# Mutating a helical minibinder against the endodeoxyribonuclease RusA

The starting design is a 66-residue minibinder that lays two helices, joined by a loop, across its target, the crossover junction endodeoxyribonuclease RusA from Nitrospirota.

Target sequence: MPAGRRRTGSHRSQVSVRVVSYRPAAKSEPVSKQPSASDLRPTVRQTHPRVPLHIPESSAVVTGESLDITLPVPPSINHQYATVQGRRVLSSAGRTYKEHVGQQIWLALSRSPHKRALLHRLQSESLALSIRFYFTSPLRRDVDGGLKIAQDALCEGIGLNDNRIVETHLYKDVDRANPRIRIALSLAAR

Starting binder sequence: NKRKREKKRALRDFRKNYRRMMRSLDRIEEQLEGRSDEEAEKLKKIIKEIKESLDEMLEILEKELQ

Structure prediction before any mutation:
């Protein structure tokens, strides 16, 4: 389906050529024009831009029965979806977040000796999802607003139907220096 | 039946992420094109290994979700 073309001016295009890093979408503030030193650039044409050349890192810990990963805080509920012609569609910020989550999960699984066992168990077992949000302020109450996009991103990243998740545990914490979420997916208790 | 449709959706979503990841790795390889220094060669090797693992993951899920 077509994505909405309209932008409210708070959107900043993520440059997709940089796989190795994720920058969260700016808040709803418009992208300001910045003074540029581009008129000071050397006349030498660069065929290889100065992009960091390293493999994306993943914080994931993968076992044969569980996945534990640390991710950025998702966009707020007001910035995850947009209404286009009466339909709710994922916003640019929501798309960027889900793409980042997918990359981190895939990288972690691809480098894990447990990928075969875990993928098999996730398709056949009842699962428990645990998410701990670390916000910069105790005044934010976004745990339920962040759950859906985080769960969707995780399930899409590993090919999991979310109906396998029969328990969900949500926690809130404060970490001013390092806002993040920690997601654990594991077998549900019997 | 309903379980077959759910498996097809899961596989479609998985393939979408597979393609996205492969394109991202291809872009990094393009930036390494023409470089033969030790660091670039290590990165090329790691990328090749990751691509092989992604192919294995796709094969696993295609068998599990068919």
């Amino acid at each position: 389906m077509p994505a909405g073309r309209r932008r409210t001016g708070s959107h900043r295009s993520q440059v997709s050529v940089r796989v190795v890093s994720y920058r969260p979408a700016a808040k709803s503030e418009p992208v300001s024009k910045q003074p540029s030193a581009s008129d000071l650039r050397p006349t030498v044409r660069q065929t290889h831009p100065r992009v960091p050349l390293h493999i994306p890192e993943s914080s994931a810990v993968v076992t044969g029965e569980s996945l534990d990963i640390t991710l950025p805080v998702p966009p707020s509920i007001n910035h995850q979806y947009a209404t286009v012609q009466g339909r709710r569609v994922l916003s640019s910020a929501g798309r960027t977040y889900k793409e980042h989550v997918g990359q981190q999960i895939w990288l972690a699984l691809s480098r894990s000796p447990h990928k075969r066992a875990l993928l098999h168990r996730l398709q056949s077992e009842s699962l428990a999802l645990s998410i701990r949000f670390y916000f910069t302020s105790p005044l934010r109450r976004d745990v339920d607003g962040g759950l859906k996009i985080a769960q969707d991103a995780l399930c899409e990243g590993i090919g999991l139907n979310d109906n396998r998740i029969v328990e969900t545990h949500l926690y809130k914490d404060v970490d001013r220096a390092n806002p993040r979420i920690r997601i654990a997916l594991s077998l549900a208790a019997r | 039946n309903k379980r077959k449709r759910e498996k097809k959706r899961a596989l479609r979503d998985f393939r979408k992420n597979y393609r996205r990841m492969m394109r991202s790795l291809d872009r990094i390889e393009e930036q390494l094109e023409g470089r033969s220094d030790e660091e670039a060669e290590k990165l090329k090797k790691i990328i090749k290994e990751i691509k092989e693992s992604l192919d294995e993951m796709l094969e696993i899920l295609e068998k599990e979700l068919q």

Both helices converge on the target's Trp106, which meets binder residues Phe14, Asn17, Tyr18, Leu54 and Met57. Nearer the loop, the binder's Leu32, Leu43 and Ile47 cover a patch formed by target Leu53 and Ile55. Salt bridges link binder Arg20 to target Glu99, and binder Glu56 to target Lys115 and Arg116.

All structures and binding changes described here are computed predictions, not laboratory measurements.

## R27E

The first design reverses the charge of binder Arg27, a first-helix residue that only grazes target Val17. The takeaway for R27E is that predicted binding holds roughly steady, so the starting design remains the current lead. The pose shifts, and Glu27 finds no lasting partner, suggesting that this position is too peripheral for its charge to matter much.

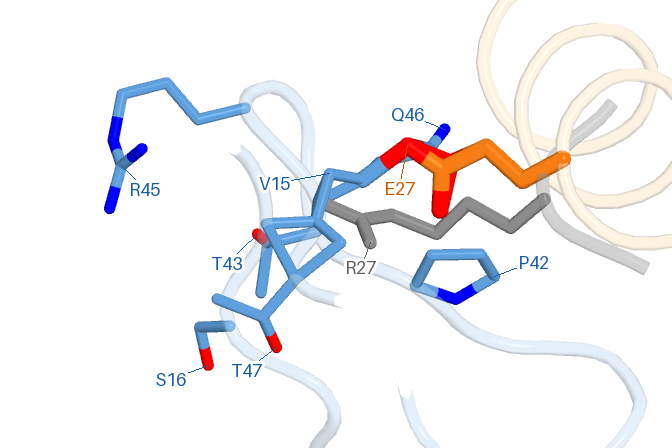
R27E is shown with the old side chain in gray, the new one in orange, and target residues including Val15, Ser16 and Arg45 in blue. Throughout, dashed lines are the polar contacts of just the one model drawn; only those that persist from model to model count as bonds in the text.

## D13Y and L54A

Binder Asp13, on the first helix, lies against the similarly charged target Glu156, while Leu54, on the second, rests on target Trp106. In the model, D13Y and L54A together render the binder far stickier toward the target, and this design becomes the current lead.

In a shifted pose, Tyr13 has no stable contact and Ala54 still reaches Trp106. Binder Glu6 gains a backbone hydrogen bond with target Asn161. Relief of charge repulsion and extra room for the bulky tryptophan are both plausible causes, but their contributions cannot be separated.

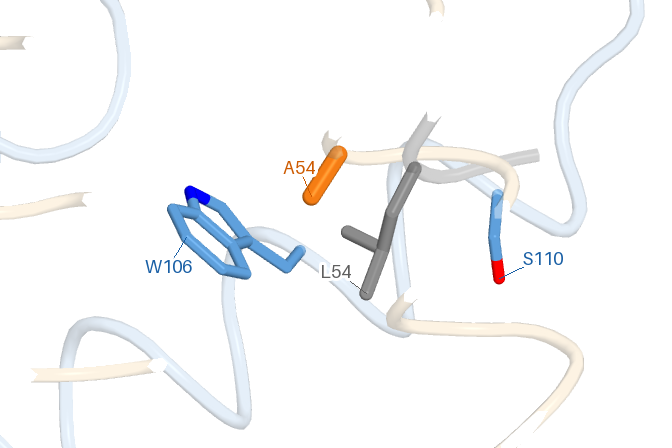
L54A is shown beside target Trp106 and Ser110.

## R9Q and F14Y

On the binder's first helix, Arg9 brushes target Asn161, and Phe14 sits against target Trp106, Gly157 and Gly159. The variant carrying R9Q and F14Y is one to drop, as it is predicted to bind worse.

Both new residues keep the old partners, although binder Ser53 and Met57 lose contact with target Lys115. A hydroxyl may be costly to bury at position 14, or the charge of Arg9 may matter; the contacts do not settle the question.

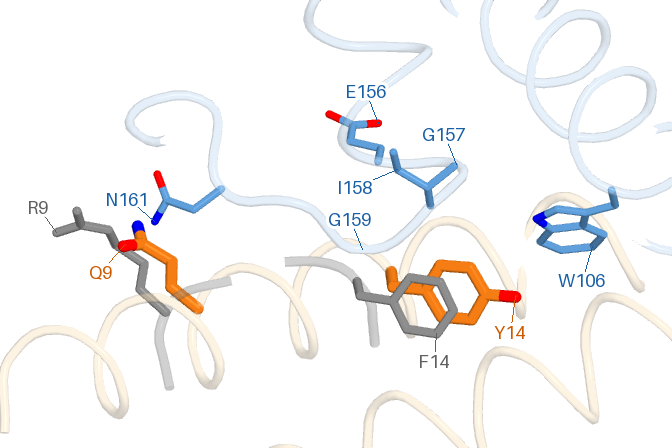
F14Y and R9Q appear with target Trp106, Glu156 through Gly159, and Asn161.

## E64L

Near the binder's C-terminus, Glu64 leans on target His120 and forms a hydrogen bond with it. The E64L mutant is expected to bind more avidly than the current lead, and takes its place.

Leu64 gives up the hydrogen bond but stays against His120. An exposed hydrogen bond competes with water and often contributes little, so a nonpolar surface may serve better beside the histidine ring.

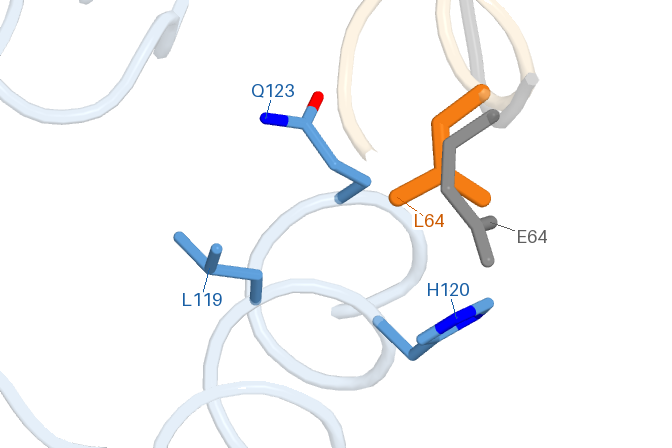
E64L is shown with target Leu119, His120 and Gln123.

## I50A and L61F

This design shrinks one residue on the binder's second helix and enlarges another: Ile50 contacts target Trp106 and Leu107, and Leu61 contacts target Gly159. The upshot for I50A with L61F is that predicted binding deteriorates sharply, and neither is kept.

The binder moves, leaving Ala50 without a consistent partner and Phe61 only skimming target Ile158 and Gly159. Lost hydrophobic packing and a poorly fitting ring could each contribute.

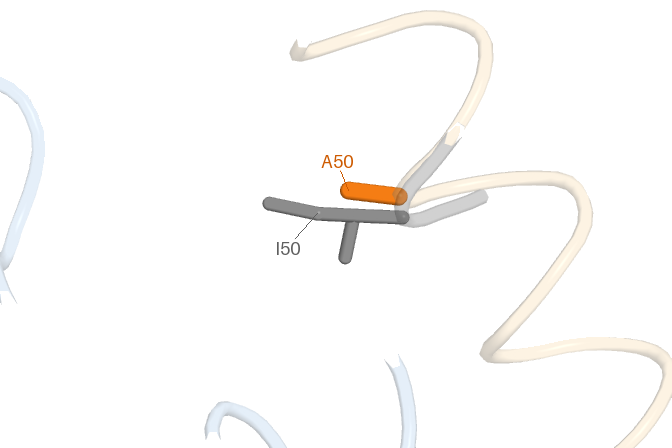
I50A is shown with the old binder overlaid on the new pose and no target residue near enough to draw.

## R35K

Arg35, in the binder's loop, sits near another positive residue, target Arg50. R35K preserves the charge, yet leaves the modelled binder far less sticky toward the target and is discarded.

Lys35 makes no persistent contact, while binder Asn17 gains a hydrogen bond to the backbone of target Glu156. These changes do not explain so large a loss.

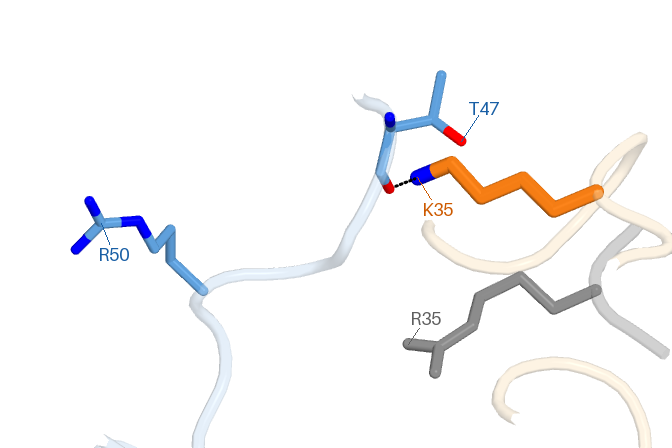
R35K appears with target Thr47 and Arg50.

## M21E and S24Y

On the first helix, binder Met21 touches target Gly102, Gln103 and Trp106, and binder Ser24 forms a hydrogen bond with Gln103. The variant combining M21E and S24Y brings no clear gain or loss in predicted binding, so the current lead stands.

Glu21 now makes the hydrogen bond to Gln103 and stays against Trp106, while Tyr24 reaches target Val51. Binder Phe14, however, loses Trp106. The gains and losses may simply cancel.

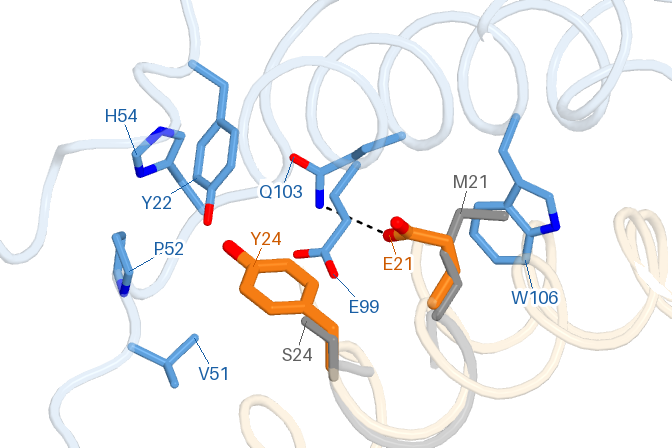
M21E and S24Y are shown near target Val51, Gln103 and Trp106, with the old binder overlaid on the new pose.

## M21L and I60D

Binder Met21, beside target Gly102, Gln103 and Trp106, now changes together with second-helix Ile60, which lies against target Arg116 and Leu119. The mutant with M21L and I60D is expected to bind far less avidly than the current lead and is set aside.

The pose changes, with Leu21 meeting target Trp106 and Leu107. Asp60 forms a salt bridge with Arg116 but no longer reaches Leu119. The ion pair may not repay the lost nonpolar contact, though M21L could share responsibility.

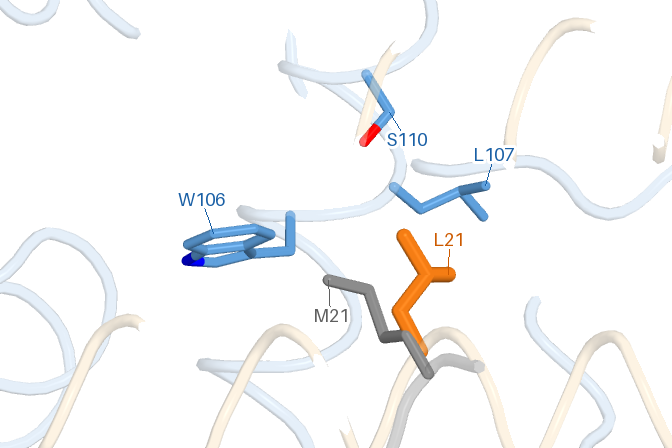
M21L is shown with target Trp106, Leu107 and Ser110, the old binder being superimposed on the new pose.

## R35W

This mutation replaces binder Arg35, the loop residue near target Arg50, with a large, uncharged aromatic. The verdict on R35W is that computed binding deteriorates greatly, so arginine stays.

Trp35 settles against target His48 and the binder shifts, separating its Ala10, Phe14 and Asn17 from target Asn161, Gly157 and Glu156, respectively. The new loop contact may favor a poorer overall placement; removing the positive charge is evidently not sufficient.

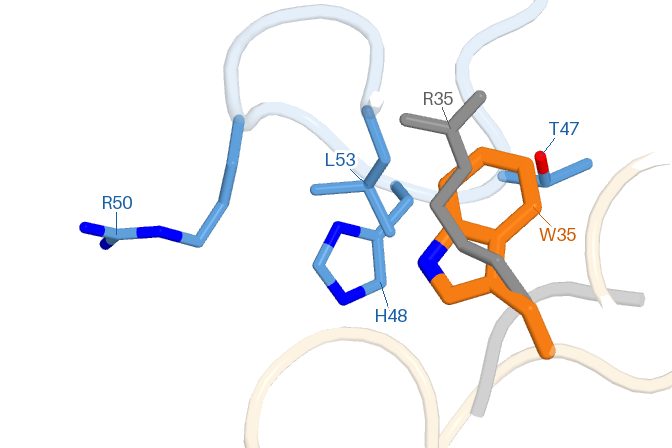
R35W appears among target Thr47, His48, Arg50 and Leu53.

## M57S

Met57, on the binder's second helix, nestles among target Trp106, Leu109, Lys115 and Leu119. M57S is predicted to make the binder less sticky toward the target and is not carried forward.

Ser57 forms a hydrogen bond with Lys115 but loses all of that packing. A short polar side chain probably leaves this largely hydrophobic site unfilled.

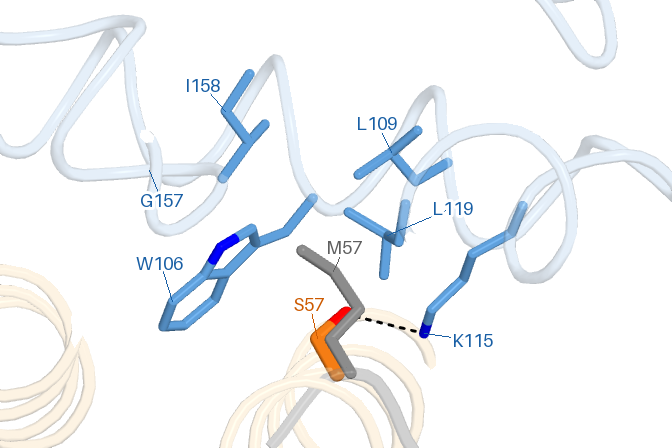
M57S is shown with target residues including Trp106, Leu109, Lys115 and Leu119.

## L43D

Early in the second helix, binder Leu43 rests on Ile55 in a target loop. The L43D variant is dropped, since it binds worse in the model.

Asp43 trades that contact for a hydrogen bond to the backbone of target His54, and binder Ile28 loses target Leu53. Placing a carboxylate by this nonpolar patch likely costs more than the hydrogen bond returns.

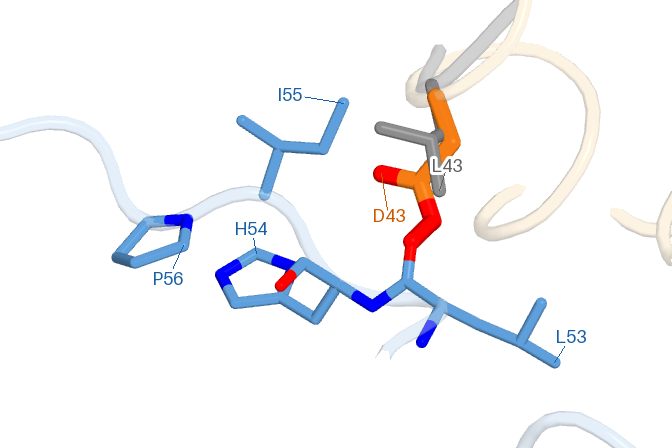
L43D appears beside target Leu53, His54, Ile55 and Pro56.

## L65Q

Leu65, at the end of the binder's second helix, makes only glancing contact with target Gln123 and Gly159. The L65Q mutant is expected to bind much less avidly than the current lead and is rejected.

Gln65 forms a hydrogen bond with Gln123, but the pose shifts, and binder Ala10 and Phe14 part from target Asn161 and Gly157. The leucine may help position the binder despite its light contact.

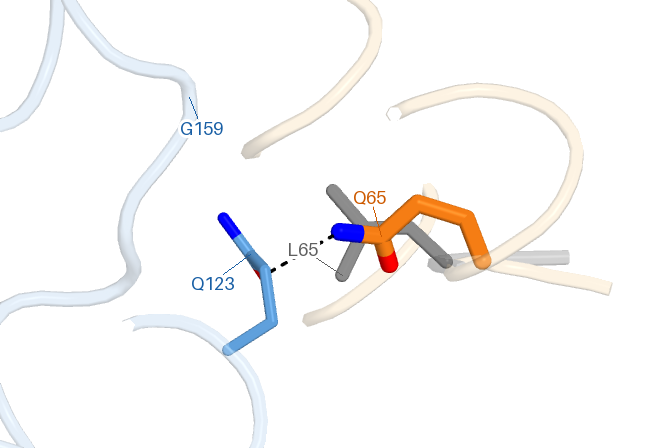
L65Q is shown with target Gln123 and Gly159.

## I50F

Binder Ile50, which meets target Trp106 and Leu107, here changes alone to a larger, aromatic residue. The takeaway for I50F is that predicted binding falls steeply, and isoleucine is retained.

Phe50 keeps Leu107 but loses Trp106, and in the altered pose binder Ser53 loses its hydrogen bond to target Lys115. Shape seems to matter here as well as hydrophobicity, consistent with the earlier design containing I50A.

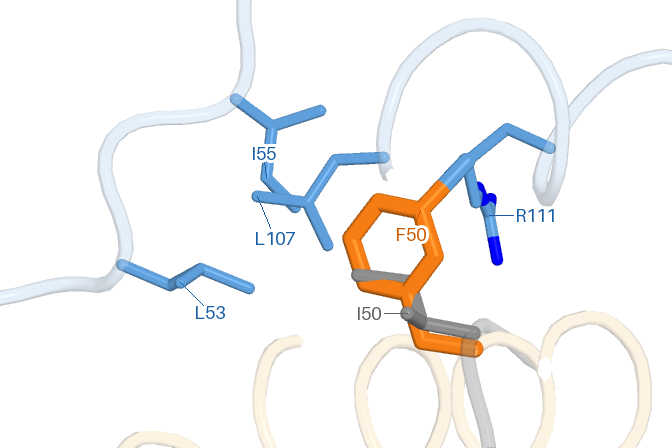
I50F is shown with target Leu53, Ile55, Leu107 and Arg111, the old binder being overlaid on the new pose.

## F14V and R35E

This design trims binder Phe14, which contacts target Trp106, Gly157 and Gly159, and reverses the charge of binder Arg35 near target Arg50. Together, F14V and R35E render the modelled binder stickier toward the target, making it the current lead.

The binder resettles with Val14 against target Trp106 and Ile158, and its Tyr13 and Asn17 gain target Glu156 and Trp106, respectively. Glu35 has no regular partner. Valine may let the helix sit more snugly, and glutamate may suit the positive surroundings of Arg50 better than arginine, lysine or tryptophan, but neither mutation is tested alone.

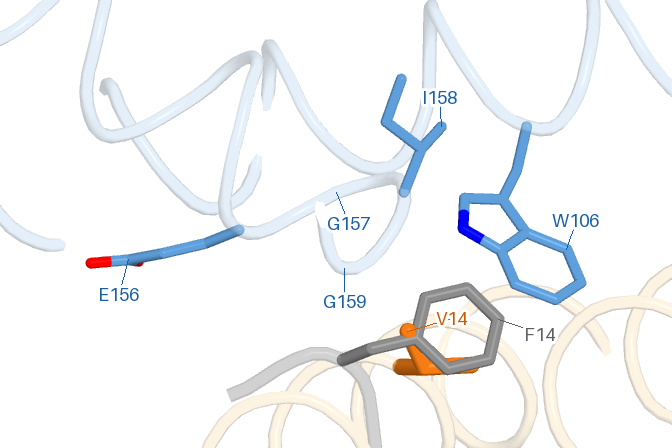
F14V appears with target Trp106 and Glu156 through Gly159.

## M57L and I60D

In the current lead, binder Met57 touches target Trp106, Leu109, Ser110 and Lys115, while binder Ile60 touches target Arg116 and Leu119. The variant with M57L and I60D is not a keeper, as its predicted binding is worse.

Leu57 retains most of methionine's partners and reaches Leu119, whereas Asp60 exchanges its packing for a salt bridge with Arg116. Binder Ala54 also loses Trp106. Both designs containing I60D fare poorly, which casts suspicion on the aspartate without isolating its effect.

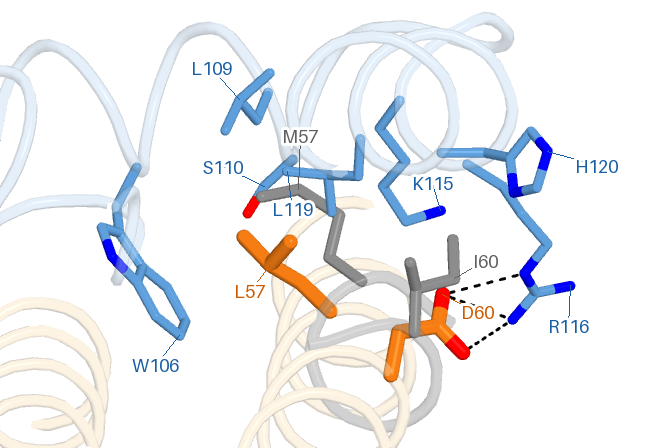
M57L and I60D are shown with target residues including Trp106, Leu109, Arg116 and Leu119.

## The design combining D13Y, F14V, R35E, L54A and E64L

The best design overall carries these five mutations. It is predicted to bind far better than the starting design, and its interface is modelled with confidence.

Final binder sequence: NKRKREKKRALRYVRKNYRRMMRSLDRIEEQLEGESDEEAEKLKKIIKEIKESADEMLEILEKLLQ

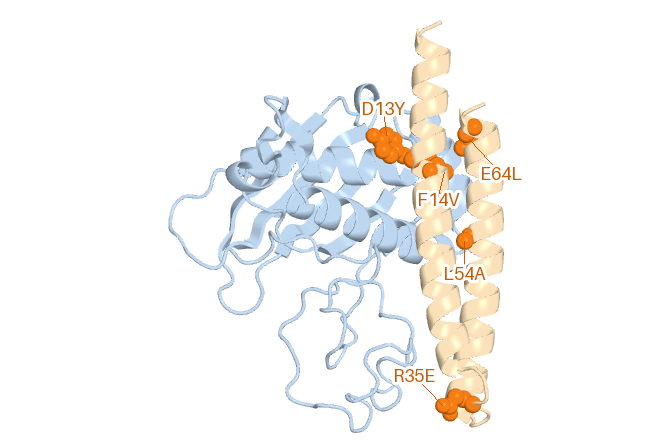
The whole final complex is shown with the target in pale blue, the binder in pale orange, and side chains that differ from the start as orange spheres.

## What this target wants from a binder

The predictions favor a largely hydrophobic interface centered on target Trp106, surrounded by binder Val14, Asn17, Tyr18, Met21, Ala54, Met57 and Leu61. Binder Ile28 and Ile47 extend it to target Leu53 and Ile55, and binder Ile60 and Leu64 cover the region around target Leu119. Salt bridges from binder Arg20 and Glu56 flank this surface, although their importance is untested.

On the binder, single mutations support leucine over aspartate at 43, isoleucine over phenylalanine at 50, methionine over serine at 57, and leucine over the polar alternatives at 64 and 65. Paired mutations point more tentatively to compact nonpolar residues at 14 and 54, and away from aspartate at 13 and 60. Loop position 35 is sensitive, accepting glutamate alongside F14V but faring badly with lysine or tryptophan.

Above all, the predictions discourage giving up nonpolar packing to gain a hydrogen bond or salt bridge. Designs that make this exchange at binder positions 43, 57, 60 or 65 form the new polar contact, yet all are predicted to bind less well.